The target was the response regulator receiver and ANTAR domain protein from Selenomonadales.

Target sequence: MKTLSILLAEDEILIRADMKEALEEAGHIVCAECDNGKKAIEQAKQMQPELAILDIMMPELNGLETAQMMHELNIPVIMVTANSQAKLIQRAEKVHVYGYIIKPVSEQNLLAAVQIAYARWAEMDCTSNELQKMQAALCAQKTISKARSLIQDRLGISAQEAHRRLSQEAMKRQMTLAALAEKILQQMTCKNK

Starting minibinder: SPPKADLDGKEILAIFPYKDLNGNWVLMLHYRNKDGNEPYEDYIYKTKEELDKALDEVFEKLQ

Computed backbone of the complex, before any changes:
């Protein structure tokens, strides 16, 4: 996974801290933290981030206006939104908005959005190898989600607990989460032949 | 005709519009079912216009 330089704009301190922690644990660099759209633009010009993650509901300059200006700076955007504002974003022709996360923000969706946004952003400059890596990463996430759903149904546990157990088992077996998930799906389907 | 996203009983968690390696326009939804499962689902469109219409319909239902 390529390390990205990310600008993060969110006015709620604890939510911003949680998102930053998730991004840094995934190996990315949060080069700027902003609590309003005006500061986000100032920092984007100075730091030239590879990706911006913007809350739509920010003081000073709203997230839609901020996203439009990020587009002018050639910076891809992921929007974090509470609800029905995405139609207005669509009307503003956001060619560099590569994902919309509905609050509350989960770590899994945040990291998925980063992977998708970067792969799509790199499409114009990357080889077919990079695009193949993106599709493999998306396939892996879908496989993990399917395996997690089976575990949730079988054990009657939450998605978070199922994910924790899958991650722990993958570590014990010294294999990737995706590889373990694939094995689980194969075992569950093949036994019904 | 283009596929219609089925949103009944689904709590949308994230929305990813993109173009895949084969040139298809994809609307990938991450959502929570009534069962508490959180699957991903893809809707495949031949044109960007079809994708944009589908995206608008998803956002209208989030109200």
């Amino acid at each position: 996974m390529k390390t990205l330089s990310i600008l993060l704009a969110e006015d709620e301190i604890l939510i911003r801290a949680d998102m930053k922690e998730a991004l840094e644990e995934a190996g990315h660099i949060v080069c700027a933290e902003c609590d309003n759209g005006k500061k986000a633009i100032e920092q984007a010009k100075q730091m030239q981030p590879e990706l911006a993650i913007l809350d739509i509901m920010m003081p000073e300059l709203n997230g839609l206006e901020t996203a439009q200006m990020m587009h002018e700076l050639n910076i891809p955007v992921i929007m974090v939104t509470a609800n029905s504002q995405a139609k207005l974003i669509q009307r503003a022709e956001k060619v560099h908005v590569y994902g919309y996360i509905i609050k509350p923000v989960s770590e899994q969706n945040l990291l998925a959005a980063v992977q998708i946004a970067y792969a799509r952003w790199a499409e114009m400059d990357c080889t077919s190898n990079e695009l193949q890596k993106m599709q493999a990463a998306l396939c892996a996430q879908k496989t993990i989600s399917k395996a997690r759903s089976l575990i949730q149904d079988r054990l009657g546990i939450s998605a978070q607990e199922a994910h924790r157990r899958l991650s722990q088992e993958a570590m014990k077996r010294q294999m990737t989460l995706a590889a373990l998930a694939e094995k689980i799906l194969q075992q569950m389907t093949c036994k019904n032949k | 005709s283009p596929p219609k996203a089925d949103l009944d009983g689904k709590e949308i968690l994230a929305i990813f519009p993109y173009k895949d390696l084969n040139g298809n326009w994809v609307l990938m939804l991450h959502y929570r079912n009534k069962d508490g499962n959180e699957p991903y689902e893809d809707y495949i469109y031949k044109t960007k216009e079809e994708l944009d219409k589908a995206l608008d319909e998803v956002f209208e239902k989030l109200q």

Every structure and binding outcome described here was predicted by computation, and none was measured.

## Round 1: Phe59 to Trp

With Phe59 changed to Trp in the binder's helix, the interface was predicted to bind better. Phe had packed against the target's Tyr100. Trp kept that contact and also reached the target's Ala86, Ile89 and Gln90, suggesting that the larger ring filled a mostly hydrophobic patch more completely. This variant became the baseline.

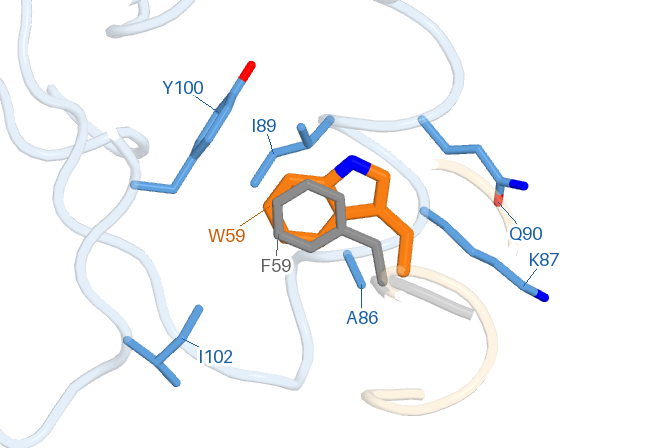
Phe59 to Trp, with the old side chain in gray, the new one in orange, and target residues including Ala86, Ile89, Gln90 and Tyr100 in blue. Each close-up shows one of several predicted models, with close polar atoms joined by dashes; some don't hold up in repeat predictions, and the text doesn't count them.

## Round 2: Pro17 to Trp

Given Pro17 to Trp in the binder's first strand, the variant was expected to fall far short of the baseline. Pro had rested against the target's Tyr100. Trp touched the target from Val97 through Tyr100 and hydrogen-bonded to the Val97 backbone, but the binder's Ile15, Phe16 and Tyr18 each lost some packing. The new contacts may have come at the expense of the strand's overall fit.

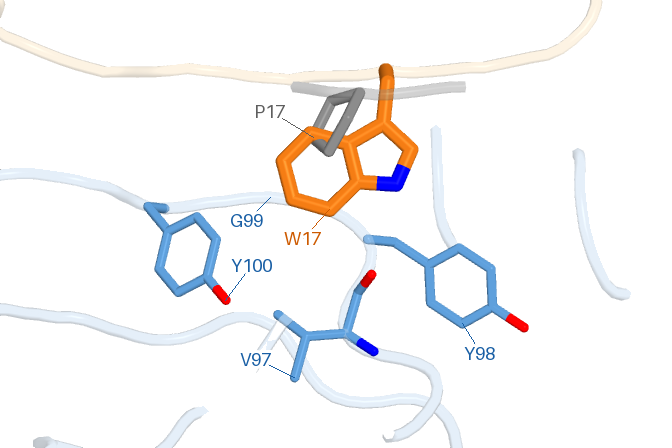
Pro17 to Trp beside the target's Val97, Tyr98, Gly99 and Tyr100.

## Round 3: Glu60 to Tyr

Predicted binding was preserved when the binder's Glu60 became Tyr. Both side chains only grazed the target's Gln90, so this helix position apparently offered an aromatic ring little to grip. The baseline stayed as it was.

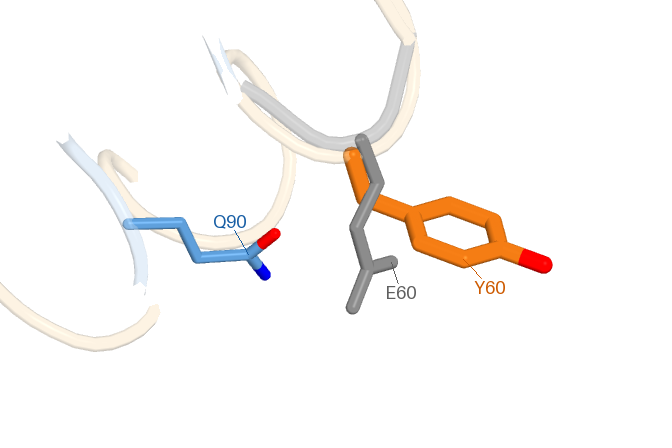
Glu60 to Tyr near the target's Gln90.

## Round 4: Ile15 to Gln

Changing the binder's Ile15 to Gln likely weakened its engagement with the target sharply. Ile15, in the first strand, had packed against the target's Tyr100 while the two backbones hydrogen-bonded. The variant could not be placed reliably on the target. A branched hydrophobic residue favors strands and suits an aromatic neighbor, and polar Gln probably served neither role as well.

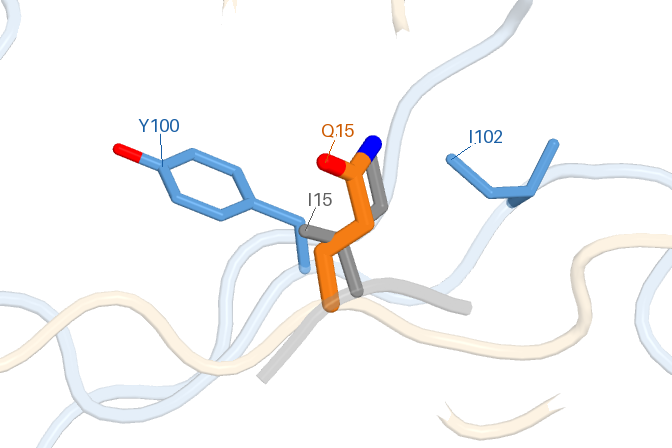
Ile15 to Gln with the target's Tyr100 and Ile102.

## Round 5: Phe16 to Leu

With Leu replacing the binder's Phe16, the target was predicted to be held far more weakly. The ring had extended from the first strand onto the target's Gly99, Ala113 and Ile116. Again, no dependable bound structure emerged. Leu is also hydrophobic, so the ring's size and flat shape probably mattered.

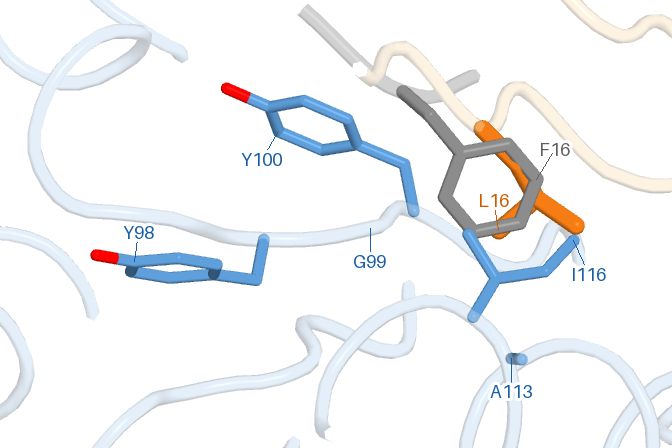
Phe16 to Leu among target residues including Gly99, Ala113 and Ile116.

## Round 6: Gln63 to Met

For the Gln63 to Met variant, modelled binding was essentially no different, and the baseline stood. At the binder's C-terminus, Met kept the packing against the target's Ala86 and Lys87 but gave up Gln's hydrogen bond to the target's Gln90. That bond may have been worth little, or been offset by a new one between the binder's Tyr18 and the target's Arg120.

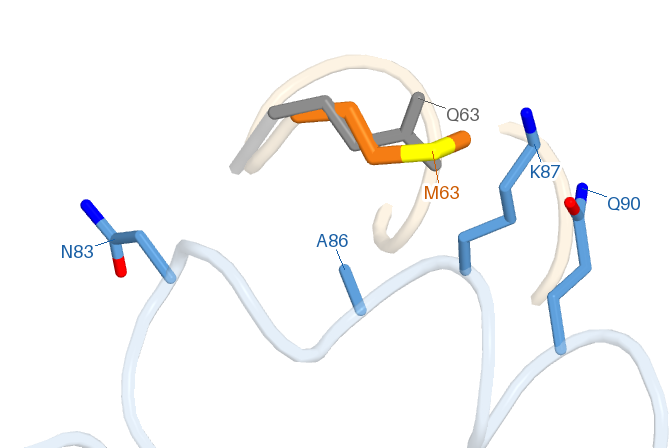
Gln63 to Met beside the target's Asn83, Ala86, Lys87 and Gln90.

## Round 7: Asn37 to Leu

Given Asn37 to Leu in a binder loop, the variant was expected to roughly equal the baseline and did not replace it. Asn had touched the target's Ser149 and hydrogen-bonded to Gln152 and Asp153, whereas Leu made no lasting contact. Water competes for such polar partners, which may explain why losing them cost so little.

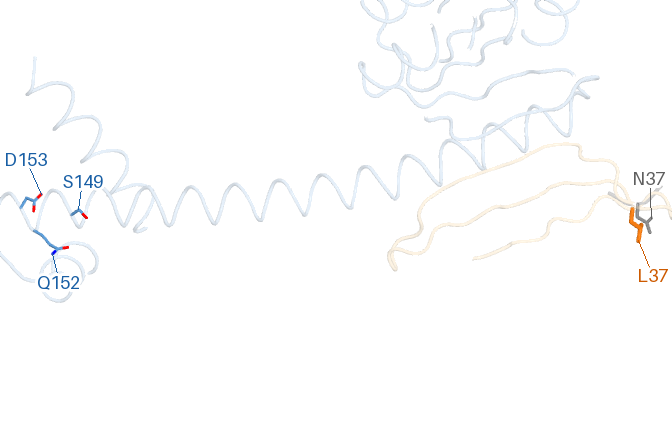
Asn37 to Leu near the target's Ser149, Gln152 and Asp153.

## Round 8: Ala14 to Met

Predicted binding improved when the binder's Ala14 became Met. From the first strand, Ala had only brushed the target's Tyr100, Ile101 and Ile102. The longer, flexible Met packed against the target's Ile101, Asn109 and Ala113, plausibly filling space that Ala left empty. Hydrogen bonds also formed from the binder's His30, Glu38 and Asp56 to the target's Asn109, Gln108 and Gln90, respectively. This variant, carrying Met14 and Trp59, became the baseline.

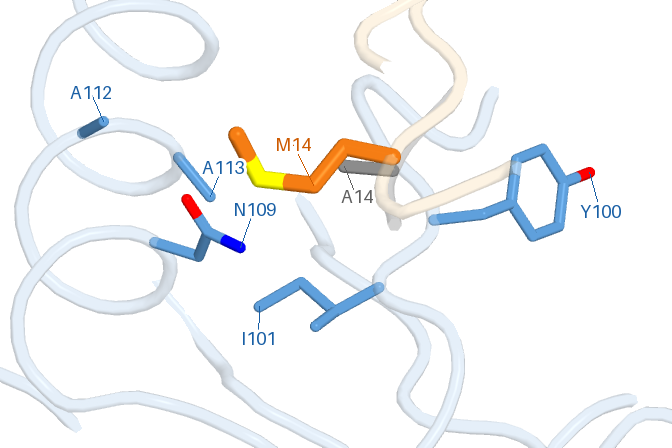
Ala14 to Met among target residues including Ile101, Asn109 and Ala113.

## Round 9: Glu41 to Val

Engagement with the target likely remained steady after the binder's Glu41 became Val. Neither residue made consistent contact with the target from this spot in the third strand. Some contacts elsewhere slipped without evident cost, and the baseline was kept.

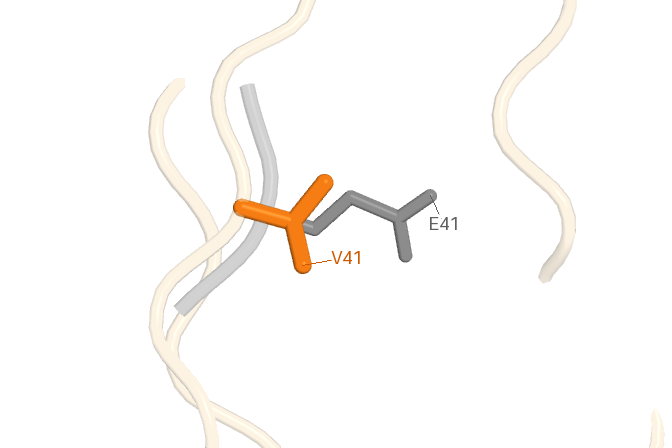
Glu41 to Val, with no target residue close enough to draw.

## Round 10: Met28 to Asn

With Asn in place of the binder's Met28, the target was predicted to be held more weakly. Met had reached from the second strand to pack against the target's Lys142, whose long hydrocarbon stem can suit a nonpolar partner. The shorter, polar Asn lost that contact. The binder's Leu21, Gly36 and Asn37 lost contacts too, hinting at a wider loosening.

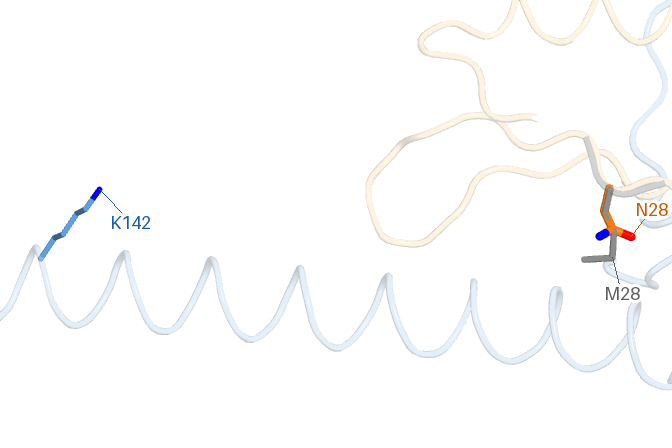
Met28 to Asn beside the target's Lys142.

## Round 11: Lys53 to Ala

For the Lys53 to Ala variant, the interface was computed to bind about as well as before. This position in the binder's helix had no stable contact with the target in either form, so trimming it presumably removed little of use. The edit was not carried forward.

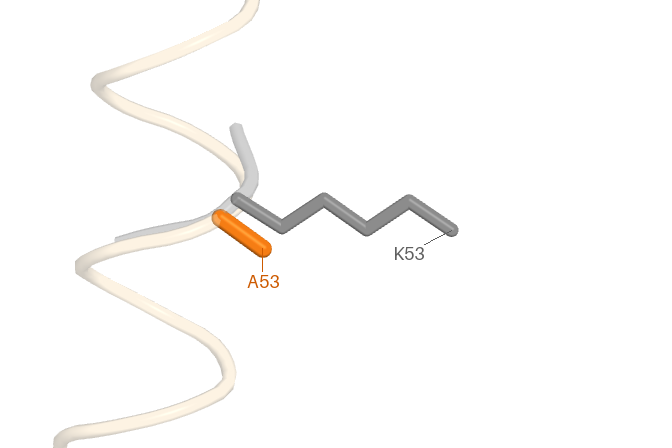
Lys53 to Ala, with no target residue near enough to show.

## Round 12: Gly36 to Pro

Given Gly36 to Pro in a binder loop, the variant was expected to fall well below the baseline. Gly's backbone had hydrogen-bonded to the target's Gln152. Pro made no sustained contact, and the binder's Leu21, His30 and Asn37 also lost interactions. Gly can adopt backbone angles that Pro cannot, so the edit may have forced the loop out of its preferred shape.

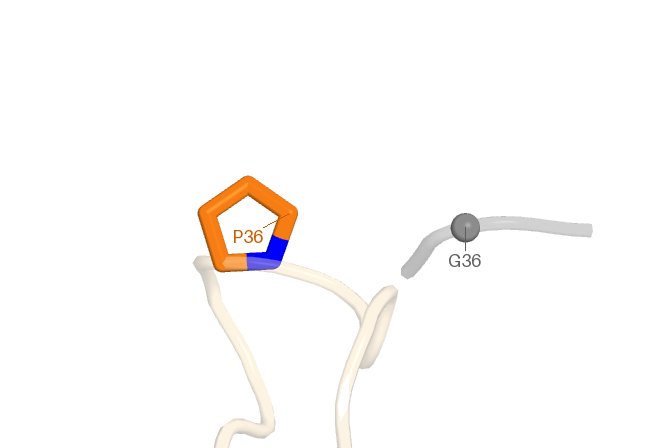
Gly36 to Pro, with the old binder laid onto the new pose and no target residue close enough to draw.

## Round 13: Glu38 to Ile

Predicted binding was impaired when the binder's Glu38 became Ile. In the same loop, Glu had formed a salt bridge with the target's Arg148, hydrogen-bonded to Gln108 and, through a backbone bond, to Ser145, and packed against Ala159. Ile retained none of this, probably because a nonpolar side chain could not satisfy such a polar, positively charged site.

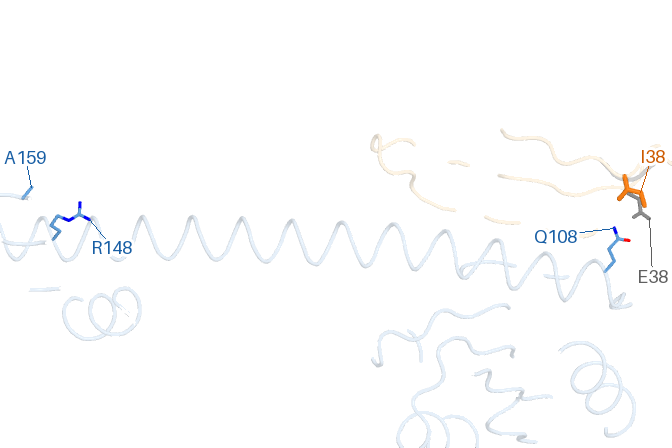
Glu38 to Ile with the target's Gln108, Arg148 and Ala159.

## Round 14: Pro17 to Thr

The Pro17 to Thr variant's engagement with the target likely faded steeply. Thr lost Pro's packing against the target's Tyr100 and only skimmed Val97 and Tyr98. Since both a bulky and a small replacement fared poorly, size alone was an unlikely explanation. Pro's rigid ring may have held the binder's first strand in a shape that fitted the target.

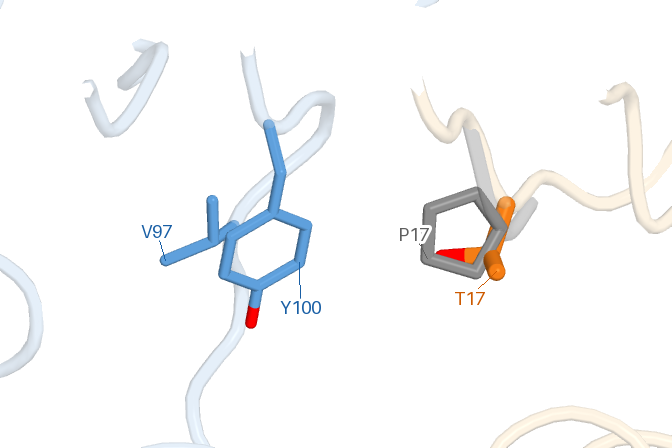
Pro17 to Thr near the target's Val97 and Tyr100.

## Round 15: Ile12 to Phe

With the binder's Ile12 changed to Phe, the hold on the target was predicted to weaken. Both residues made only marginal contact with the target's Ile102 from the first strand, which did little to explain the drop. The binder's Leu62 did lose its packing against Ile102, so the ring may have disturbed its surroundings.

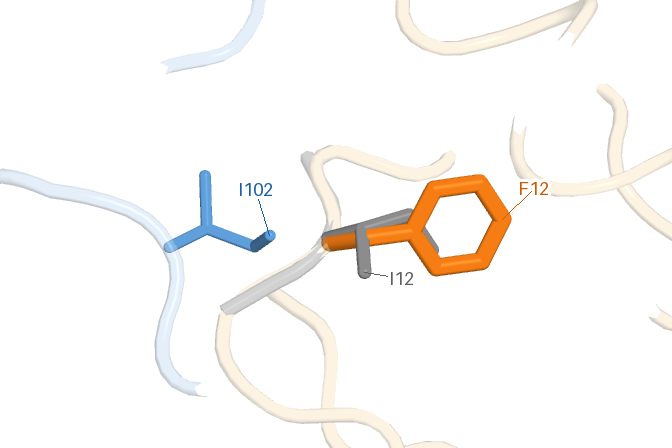
Ile12 to Phe near the target's Ile102.

## Round 16: Leu62 to Ile

For the Leu62 to Ile variant, modelled binding was about the same. Near the end of the binder's helix, Ile kept Leu's contact with the target's Ile102 and added one with Asn83. Either hydrophobic shape seemed adequate, and the baseline retained Leu.

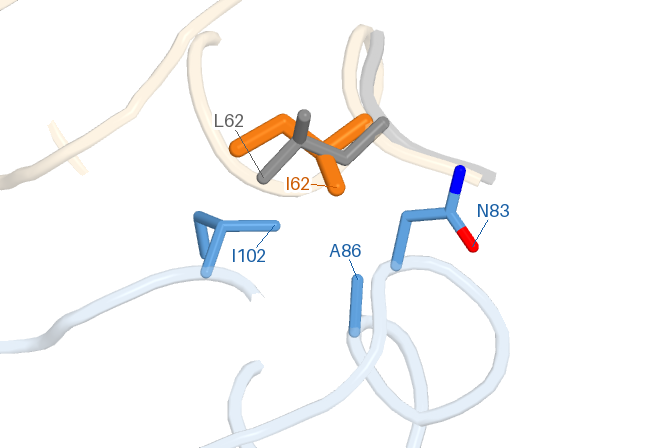
Leu62 to Ile beside the target's Asn83, Ala86 and Ile102.

## Round 17: Asp56 to Lys

Given Asp56 to Lys in the binder's helix, the variant was expected to roughly match the baseline, which stayed in place. Asp had made a salt bridge with the target's Lys94 and a backbone hydrogen bond with Gln90. Lys lost both, although the binder's Glu60 gained a hydrogen bond to Gln90. Tolerance of the reversed charge suggested that this salt bridge contributed little.

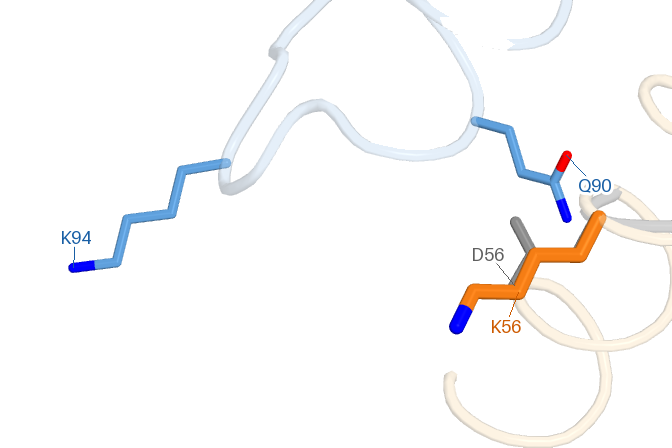
Asp56 to Lys with the target's Gln90 and Lys94.

## What this target wants

The best design came from round 8 and combined Phe59 to Trp with Ala14 to Met. It was predicted to bind far better than the starting minibinder, with a confidently modelled interface.

Final sequence: SPPKADLDGKEILMIFPYKDLNGNWVLMLHYRNKDGNEPYEDYIYKTKEELDKALDEVWEKLQ

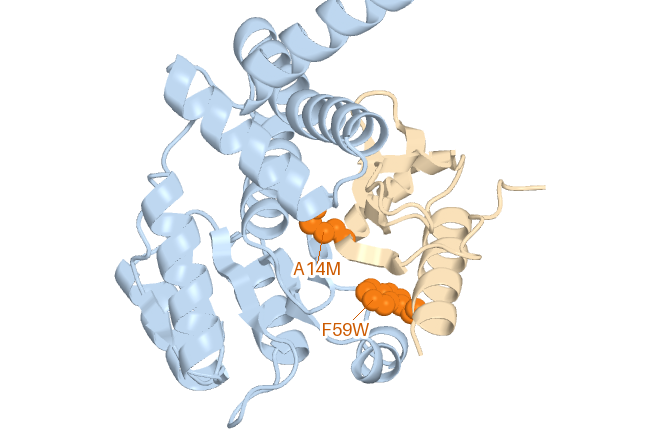
The final complex, with the target in pale blue, the binder in pale orange, and the side chains that differ from the start as orange spheres.

The predictions favored a binder whose first strand paired with the target's, with the backbones of Leu13 and Ile15 bonded to the target's Ile102 and Tyr100. Along that binder strand, they favored a long hydrophobic Met at 14, a branched Ile at 15, an aromatic Phe at 16 and a rigid Pro at 17. In the binder's helix, the large ring of Trp59 was preferred against the target's Ala86, Ile89, Gln90 and Tyr100. Elsewhere, the models favored the binder's nonpolar Met28 against the target's Lys142, a flexible Gly36 in the loop, and an acidic Glu38 facing the target's Arg148.

The predictions argued against polar replacements at binder positions 15 and 28, shrinking Phe16, replacing Pro17, enlarging Ile12, stiffening Gly36 or making Glu38 hydrophobic. Binder positions 37, 41, 53, 56, 60, 62 and 63 tolerated the one edit tried at each. Both predicted gains came from larger hydrophobic side chains that reached more of the target around its paired strand, so the models favored filling that space while leaving the binder strand's fit undisturbed.